# Designing a minibinder for a stage 0 sporulation protein A homolog

How can a binder cover exposed hydrophobic side chains while satisfying the acidic residues and backbone groups around them? That is the problem posed by this site on a bacterial stage 0 sporulation protein A homolog.

Target sequence: MFKILVVEDDCALNRSVCAYLDANGFEATGCLNADDACDKLFEGVYDLIISDIMMPGTDGFAFAEEVRDFNKDIPILFMTARGDIEAKRRGFRIGIDDYVEKPVDLEELKMRIGALLRCSDFSLFCR

Starting minibinder: SNTYLGVPAANTAELFRLFLDFVAEFDRRMRRHHHHDHRERRRFRERLAKRLRKEFRAKAQAYAARNGISPDTLRRVLLRWMQPFNQELRAQ

The predicted pose of the binder on its target:
Amino acid sequence: MFKILVVEDDCALNRSVCAYLDANGFEATGCLNADDACDKLFEGVYDLIISDIMMPGTDGFAFAEEVRDFNKDIPILFMTARGDIEAKRRGFRIGIDDYVEKPVDLEELKMRIGALLRCSDFSLFCR
Amino acid sequence: SNTYLGVPAANTAELFRLFLDFVAEFDRRMRRHHHHDHRERRRFRERLAKRLRKEFRAKAQAYAARNGISPDTLRRVLLRWMQPFNQELRAQ
């Protein structure tokens, strides 16, 4: 079962995303900020990270840079404001893998998660 | 100067010794316990790792505070070492 770390400071959205992922065959862990997410990463391994960009304290960009210090391969998916092309370009340069625009469409989110996990497994599978 | 992720080499060496002590203690305790049930062994392993990570982190944080290493800098170093350990644990 794939483990997904969800980093989102909006408590209601965080719970909704995690509940949806749990209901759809994933194991979701929710964090309200980057510090809590780093604590989770210290304690275990995740297959994919979903992070909001705009968070109080350490923002999503700084968080993604920290993840890339120790793991270049884990898929990172950002939740962005609609039409924020600069956020998408900056994230791409940091090495994030995909985006979903807010307001979050959970079916779209699931499809993008599946694609990222299939690309990871496909690389191993097609060697 | 010689640094590792922003930490002076001498401080890095001591932090790494603390990490190696953690790994050695984990391995020692895993060798001393025999379980007939794979699920029981996995639960023991997870609880042991959780406890020993907490103890290691506390020692590393105390060392960092004494040596002027910021919590953020320390976190980067500890994640770099702990992630391969965690990955190995998951593979077992």
């Amino acid at each position: 079962m794939f483990k997904i770390l969800v980093v989102e400071d909006d408590c209601a959205l965080n719970r909704s995303v995690c509940a949806y992922l749990d209901a759809n065959g994933f194991e979701a862990t929710g964090c309200l900020n980057a510090d809590d997410a780093c604590d989770k990463l210290f304690e275990g391994v995740y297959d994919l990270i979903i992070s909001d960009i705009m968070m109080p304290g350490t923002d999503g960009f700084a968080f993604a840079e920290e993840v890339r210090d120790f793991n270049k391969d884990i898929p990172i998916l950002f939740m962005t404001a609609r039409g924020d092309i600069e956020a998408k370009r900056r994230g791409f340069r940091i090495g994030i893998d995909d985006y979903v625009e807010k307001p979050v469409d959970l079916e779209e989110l699931k499809m993008r998660i599946g694609a990222l996990l299939r690309c990871s497994d496909f690389s191993l599978f097609c060697r | 100067s010689n640094t590792y992720l922003g930490v002076p080499a001498a401080n890095t060496a001591e932090l790494f010794r603390l990490f190696l002590d953690f790994v050695a203690e984990f391995d020692r305790r895993m060798r001393r316990h025999h379980h007939h049930d794979h699920r029981e062994r996995r639960r023991f392993r997870e609880r042991l790792a959780k406890r020993l990570r907490k103890e290691f982190r506390a020692k590393a944080q105390a060392y960092a505070a004494r040596n002027g290493i910021s919590p953020d800098t320390l976190r980067r170093v500890l994640l770099r070492w702990m992630q391969p350990f965690n990955q190995e644990l998951r593979a077992q």

All structures and binding outcomes here come from computation, not measurement. Each mutant is compared with the template, the best design so far, and its swaps are dropped unless stated otherwise. Binder positions 53 to 57 lie in helix 2, and 72 to 90 in helix 3.

## R53L/L78F

What happens with two hydrophobic replacements, R53L/L78F? Predicted affinity falls sharply, and no reliable pose emerges. In the template, both positions touch target F42, and R53 also hydrogen-bonds to the backbone of target E43, which a leucine side chain cannot do.

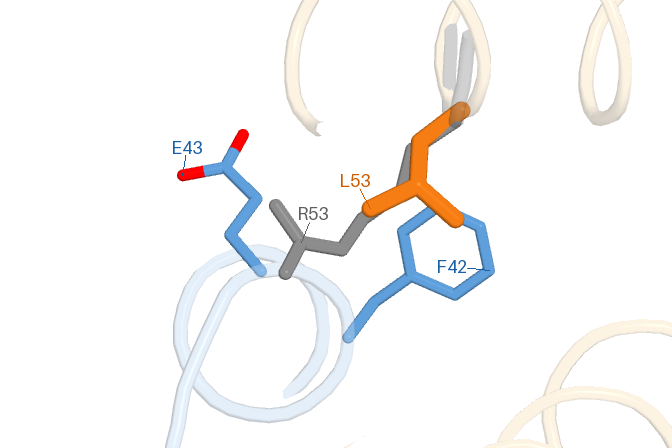
R53L overlaid on the template pose, with the old side chain gray, the new one orange, and target F42 and E43 blue. The close-ups each come from a single predicted structure, whose polar contacts are dashed; the discussion ignores those that don't recur across predictions.

## R53L/N86D

How does R53L fare alongside N86D? This mutant is a far poorer predicted binder, with no dependable placement. Template N86 hydrogen-bonds to the backbone of target F42, so both swaps alter backbone partners, and aspartate may also be repelled by the acidic surface.

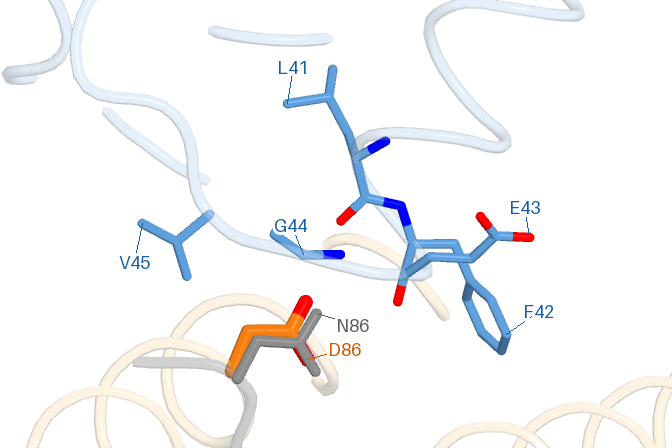
N86D overlaid on the template pose, beside target F42, E43 and G44.

## L79Y/M82Y

What do the two tyrosines of L79Y/M82Y do? Predicted affinity decreases greatly, leaving the pose uncertain. Binder L79 normally nestles among target C38, L41, F42 and F70, while M82 meets target F42. Bulky rings may not fit there.

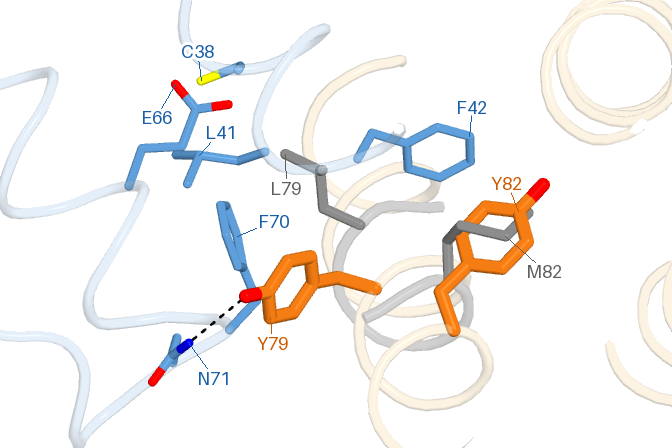
L79Y/M82Y with target C38, L41, F42 and F70.

## F56W/R75K

Does the conservative pair F56W/R75K make a difference? The mutant is predicted to bind worse. W56 still touches target F42, and K75 keeps the salt bridges to target D35 and E66. However, binder R76 loses target E66 and binder Q83 loses its bond to target G44, suggesting a subtle shift.

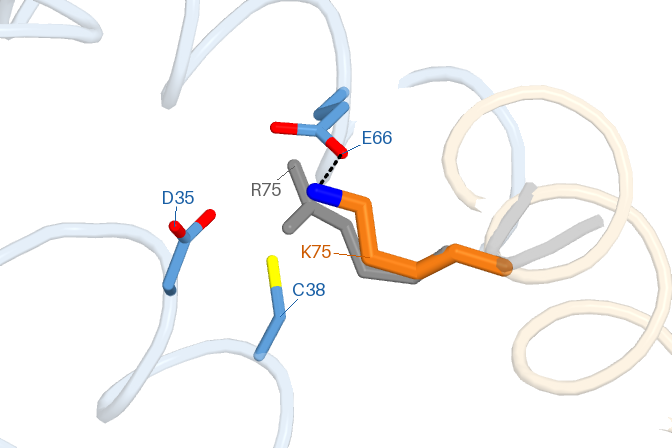
R75K with target D35, C38 and E66.

## F56N/L79E

What if F56N/L79E makes two hydrophobic positions polar? The modelled interface deteriorates severely. Both originals touch target F42, but the binder now sits differently and neither replacement holds a steady contact. Burying polar groups there is probably costly.

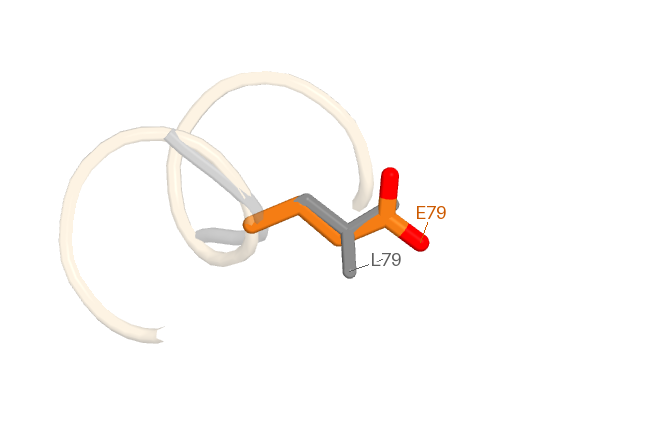
L79E, with the template overlaid on the mutant's pose.

## L79Q/R90W

Where does L79Q/R90W take the design? Predicted affinity falls steeply, with no trustworthy pose. Glutamine puts an amide in L79's hydrophobic niche, and tryptophan cannot reproduce the salt bridge from R90 to target D47. Either could be responsible.

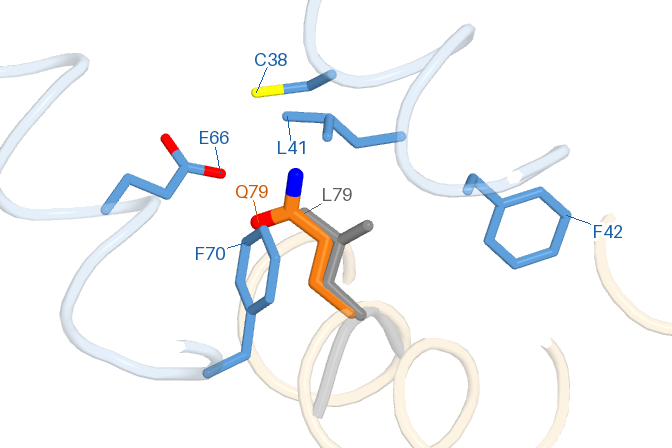
L79Q overlaid on the template pose, among target C38, L41, F42 and F70.

## R76E/R80E

What follows the double charge reversal R76E/R80E? The mutant is predicted to bind much worse and cannot be placed reliably. Template R76 forms a salt bridge with target D69, and R80 bonds to that residue's backbone. Glutamates would probably repel it.

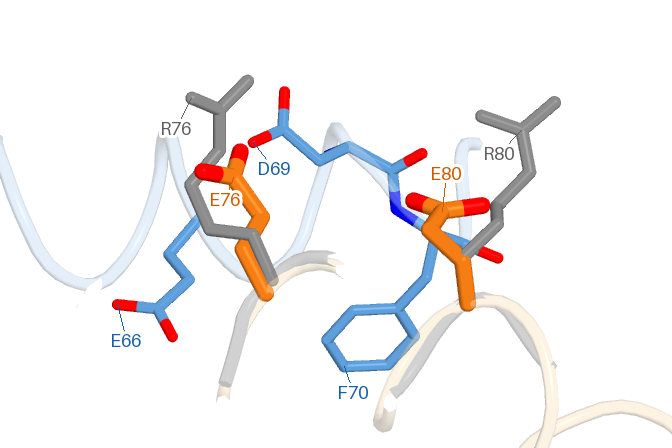
R76E/R80E overlaid on the template pose, near target E66, D69 and F70.

## L78I/N86G

How does the binder respond to L78I/N86G? Predicted affinity decreases sharply, and the pose is unresolved. Isoleucine reshapes a side chain resting on target F42. Glycine removes the amide that bonds to the same residue's backbone, and may also loosen the helix.

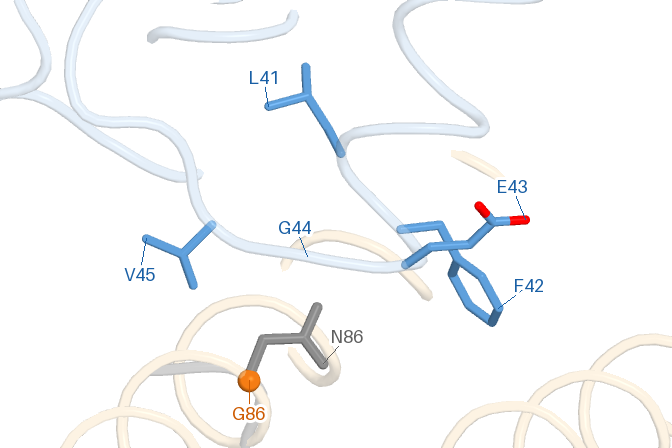
N86G overlaid on the template pose, beside target F42 and G44.

## R75I/N86T

What comes of the beta-branched pair R75I/N86T? It gives a much poorer predicted binder, without a convincing pose. Isoleucine cannot replace R75's salt bridges to target D35 and E66, and threonine may be too short to reach the target backbone.

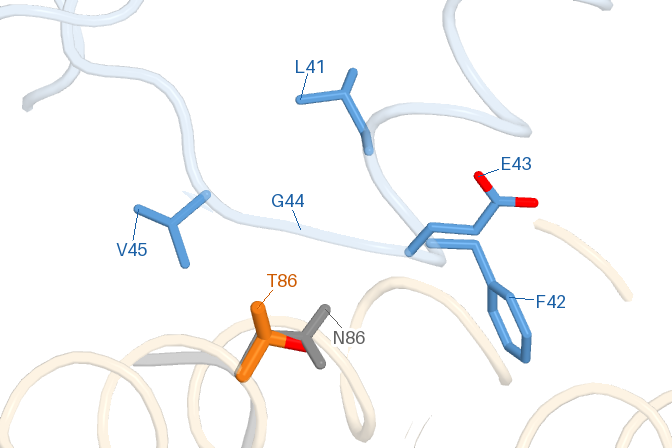
N86T overlaid on the template pose, beside target F42 and G44.

## R80V/M82I

And the beta-branched pair R80V/M82I? Predicted affinity rises, and this mutant becomes the template. V80 gives up arginine's backbone bond but rests against target D69 and F70, while I82 keeps the contact with target F42. Compact side chains may cover this patch with less loss of flexibility, though neither swap can be credited alone.

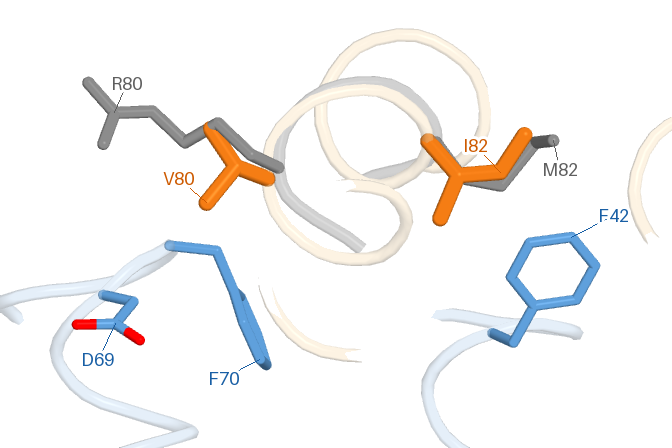
R80V/M82I with target F42, D69 and F70.

## Q83W/N86L

What happens when Q83W/N86L trades amides for hydrophobic groups? The modelled interface deteriorates greatly. Both replacements touch the target, but hydrogen bonds to the backbone of target L41, F42 and G44 vanish, and binder Q87 leaves target V45. The new packing apparently cannot compensate.

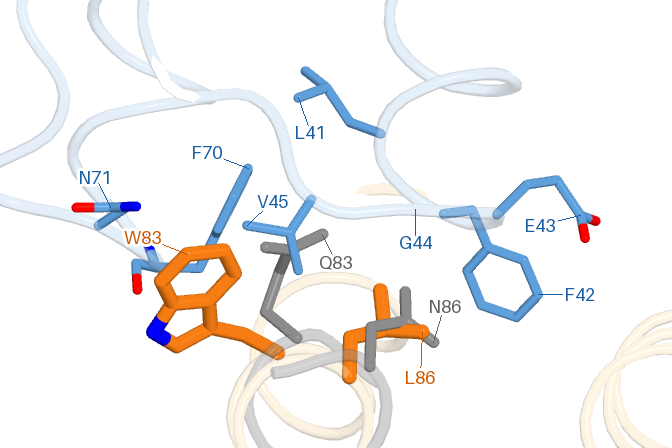
Q83W/N86L with target F42, G44, V45, F70 and N71.

## R76H/L79K

How does R76H/L79K compare? It is predicted to bind far worse, with no settled pose. Histidine is unlikely to sustain R76's salt bridge to target D69, and lysine brings charge into the hydrophobic niche at position 79.

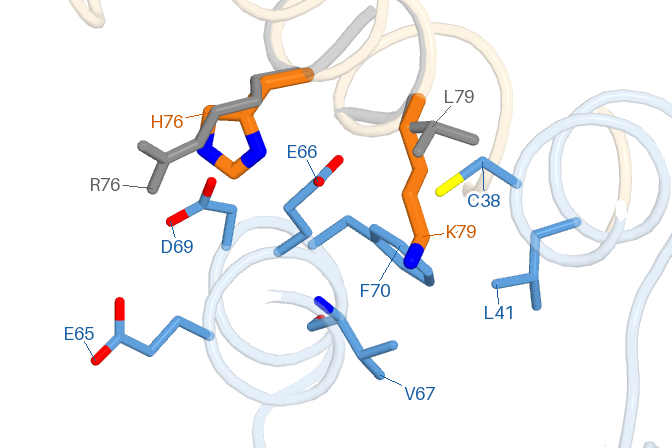
R76H/L79K overlaid on the template pose, near target L41, D69 and F70.

## F56I/R76Y

What is the effect of F56I/R76Y? Predicted affinity falls a long way. I56 only grazes target F42, and Y76 replaces the salt bridge to target D69 with a hydrogen bond. Binder R57 also switches from target D39 to E43, and binder V80 loses its packing.

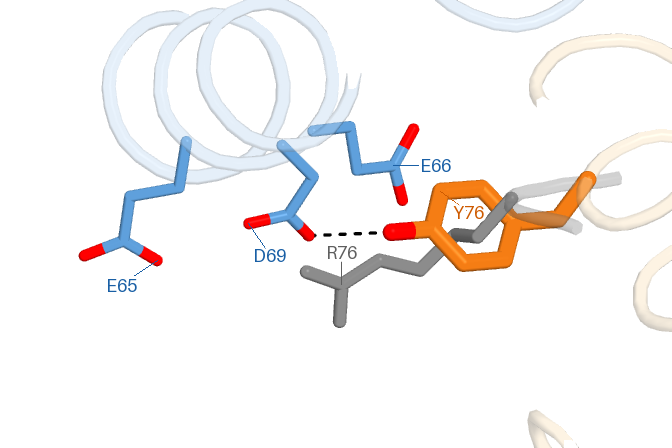
R76Y with target E65, E66 and D69.

## R53M/L78H

What does R53M/L78H yield? The result is a far poorer predicted binder. Both positions still touch target F42, but the backbone bond to target E43 disappears, as do contacts from binder V80 to target D69 and binder Q83 to target G44. Touching the target's ring seems insufficient.

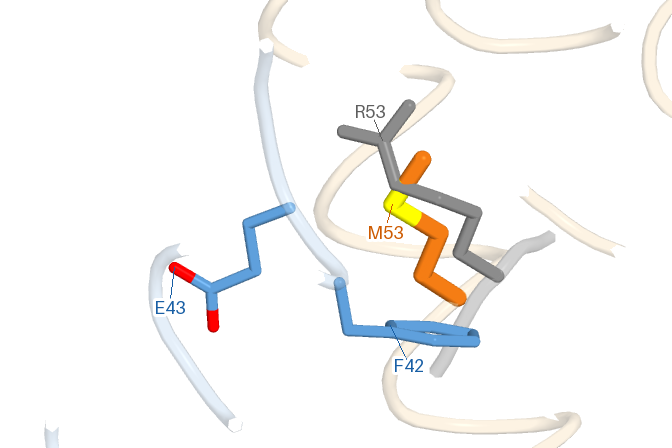
R53M with target F42 and E43.

## D72K/Q83H

Which way does D72K/Q83H move the design? The modelled interface improves, making this the new template. D72 sat near the like-charged target D35, whereas K72 hydrogen-bonds to target T58, plausibly relieving repulsion. H83 stays against target F70 and trades glutamine's backbone bonds for a bond to target N71, while binder Q87 loses target V45. Either swap could supply the gain.

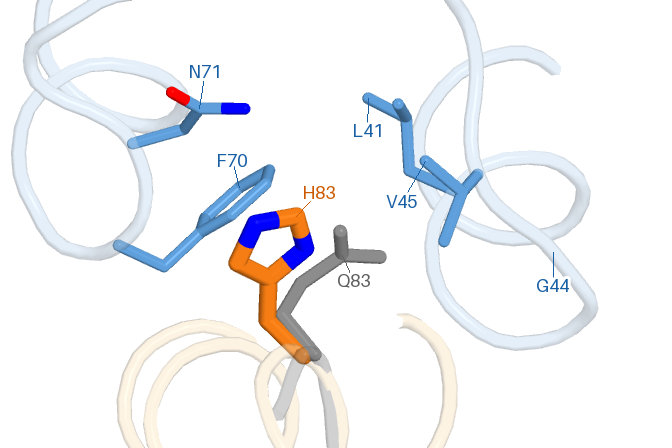
Q83H with target L41, G44, F70 and N71.

## L5K/I82L

What about pairing a loop swap with a helix swap in L5K/I82L? Predicted affinity decreases. Position 5 only brushes target D69 either way. L82 still meets target F42, but that ring loses binder R53 and F56 and gains binder R75, so side-chain shape at 82 may influence its neighbours' packing.

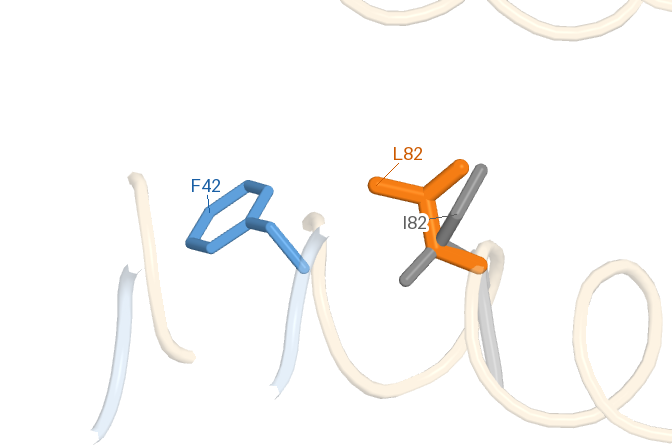
I82L with target F42.

## R75N/R76F

How does R75N/R76F turn out? The mutant is predicted to bind much worse. N75 scarcely reaches target C38, and F76 merely leans on target E66. The lost salt bridges to target D35, E66 and D69 are a likely cause.

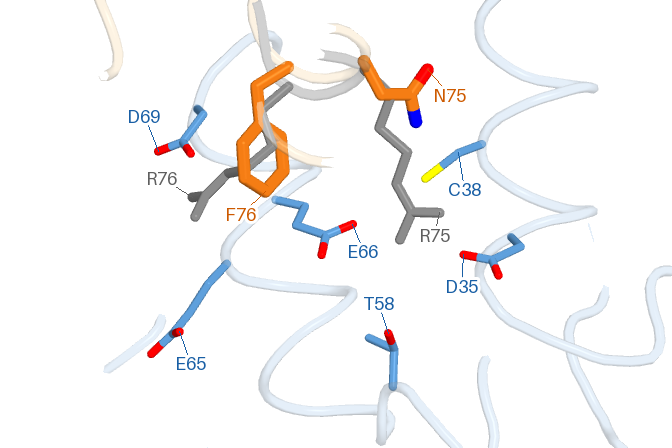
R75N/R76F with target D35, C38, E66 and D69.

## L78N/N86H

Does L78N/N86H change the prediction? Predicted affinity falls. N78 still touches target F42, while H86 keeps the backbone bond and adds packing against target E43, G44 and V45. The contacts do not explain the decline.

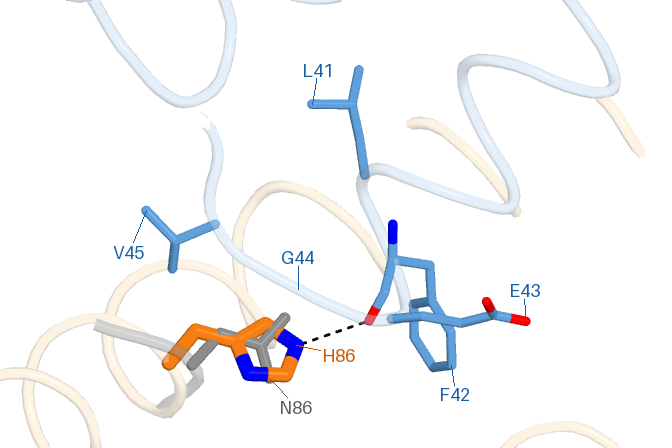
N86H with target F42, E43, G44 and V45.

## I82D/N86H

What happens when N86H accompanies I82D instead? Predicted affinity decreases drastically, and no credible pose is found. Since H86 allows a pose in the previous mutant, suspicion falls on aspartate, which puts charge where I82 covers target F42.

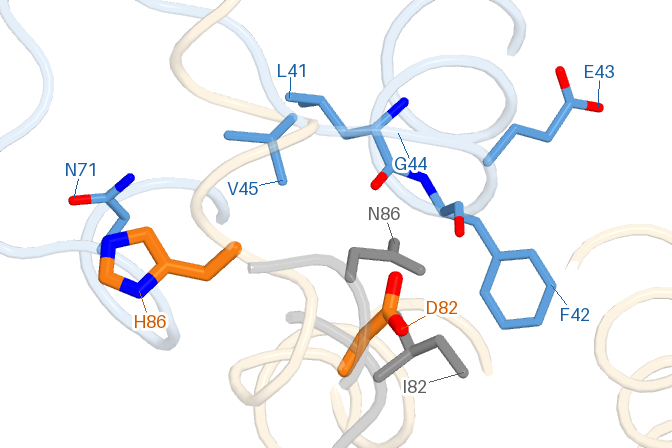
I82D/N86H overlaid on the template pose, near target F42, E43 and G44.

## The design with D72K/R80V/M82I/Q83H

The best design overall carries R80V/M82I and D72K/Q83H. It is a far better predicted binder than the start, and its interface is modelled with confidence.

Final sequence: SNTYLGVPAANTAELFRLFLDFVAEFDRRMRRHHHHDHRERRRFRERLAKRLRKEFRAKAQAYAARNGISPKTLRRVLLVWIHPFNQELRAQ

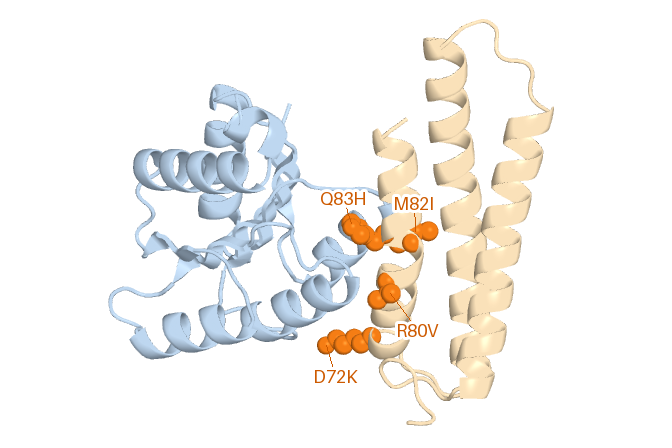
The final complex, with the target pale blue, the binder pale orange and the side chains of D72K/R80V/M82I/Q83H as orange spheres.

## What this target wants

The predictions favor a hydrophobic centre: binder F56, L78, L79 and I82 around target F42, with L79 and V80 against target F70. Around it they favor arginines at binder positions 57, 75, 76 and 90 to pair with target carboxylates, and hydrogen bonds from binder R53, K72, H83 and N86.

Because the swaps come in pairs, preferences at single positions remain inferences. The predictions argue against polar or oversized replacements in the centre, especially at 79, against acidic residues facing the rim, and against giving up the salt bridges at 75 and 76 or the backbone bonds at 53 and 86.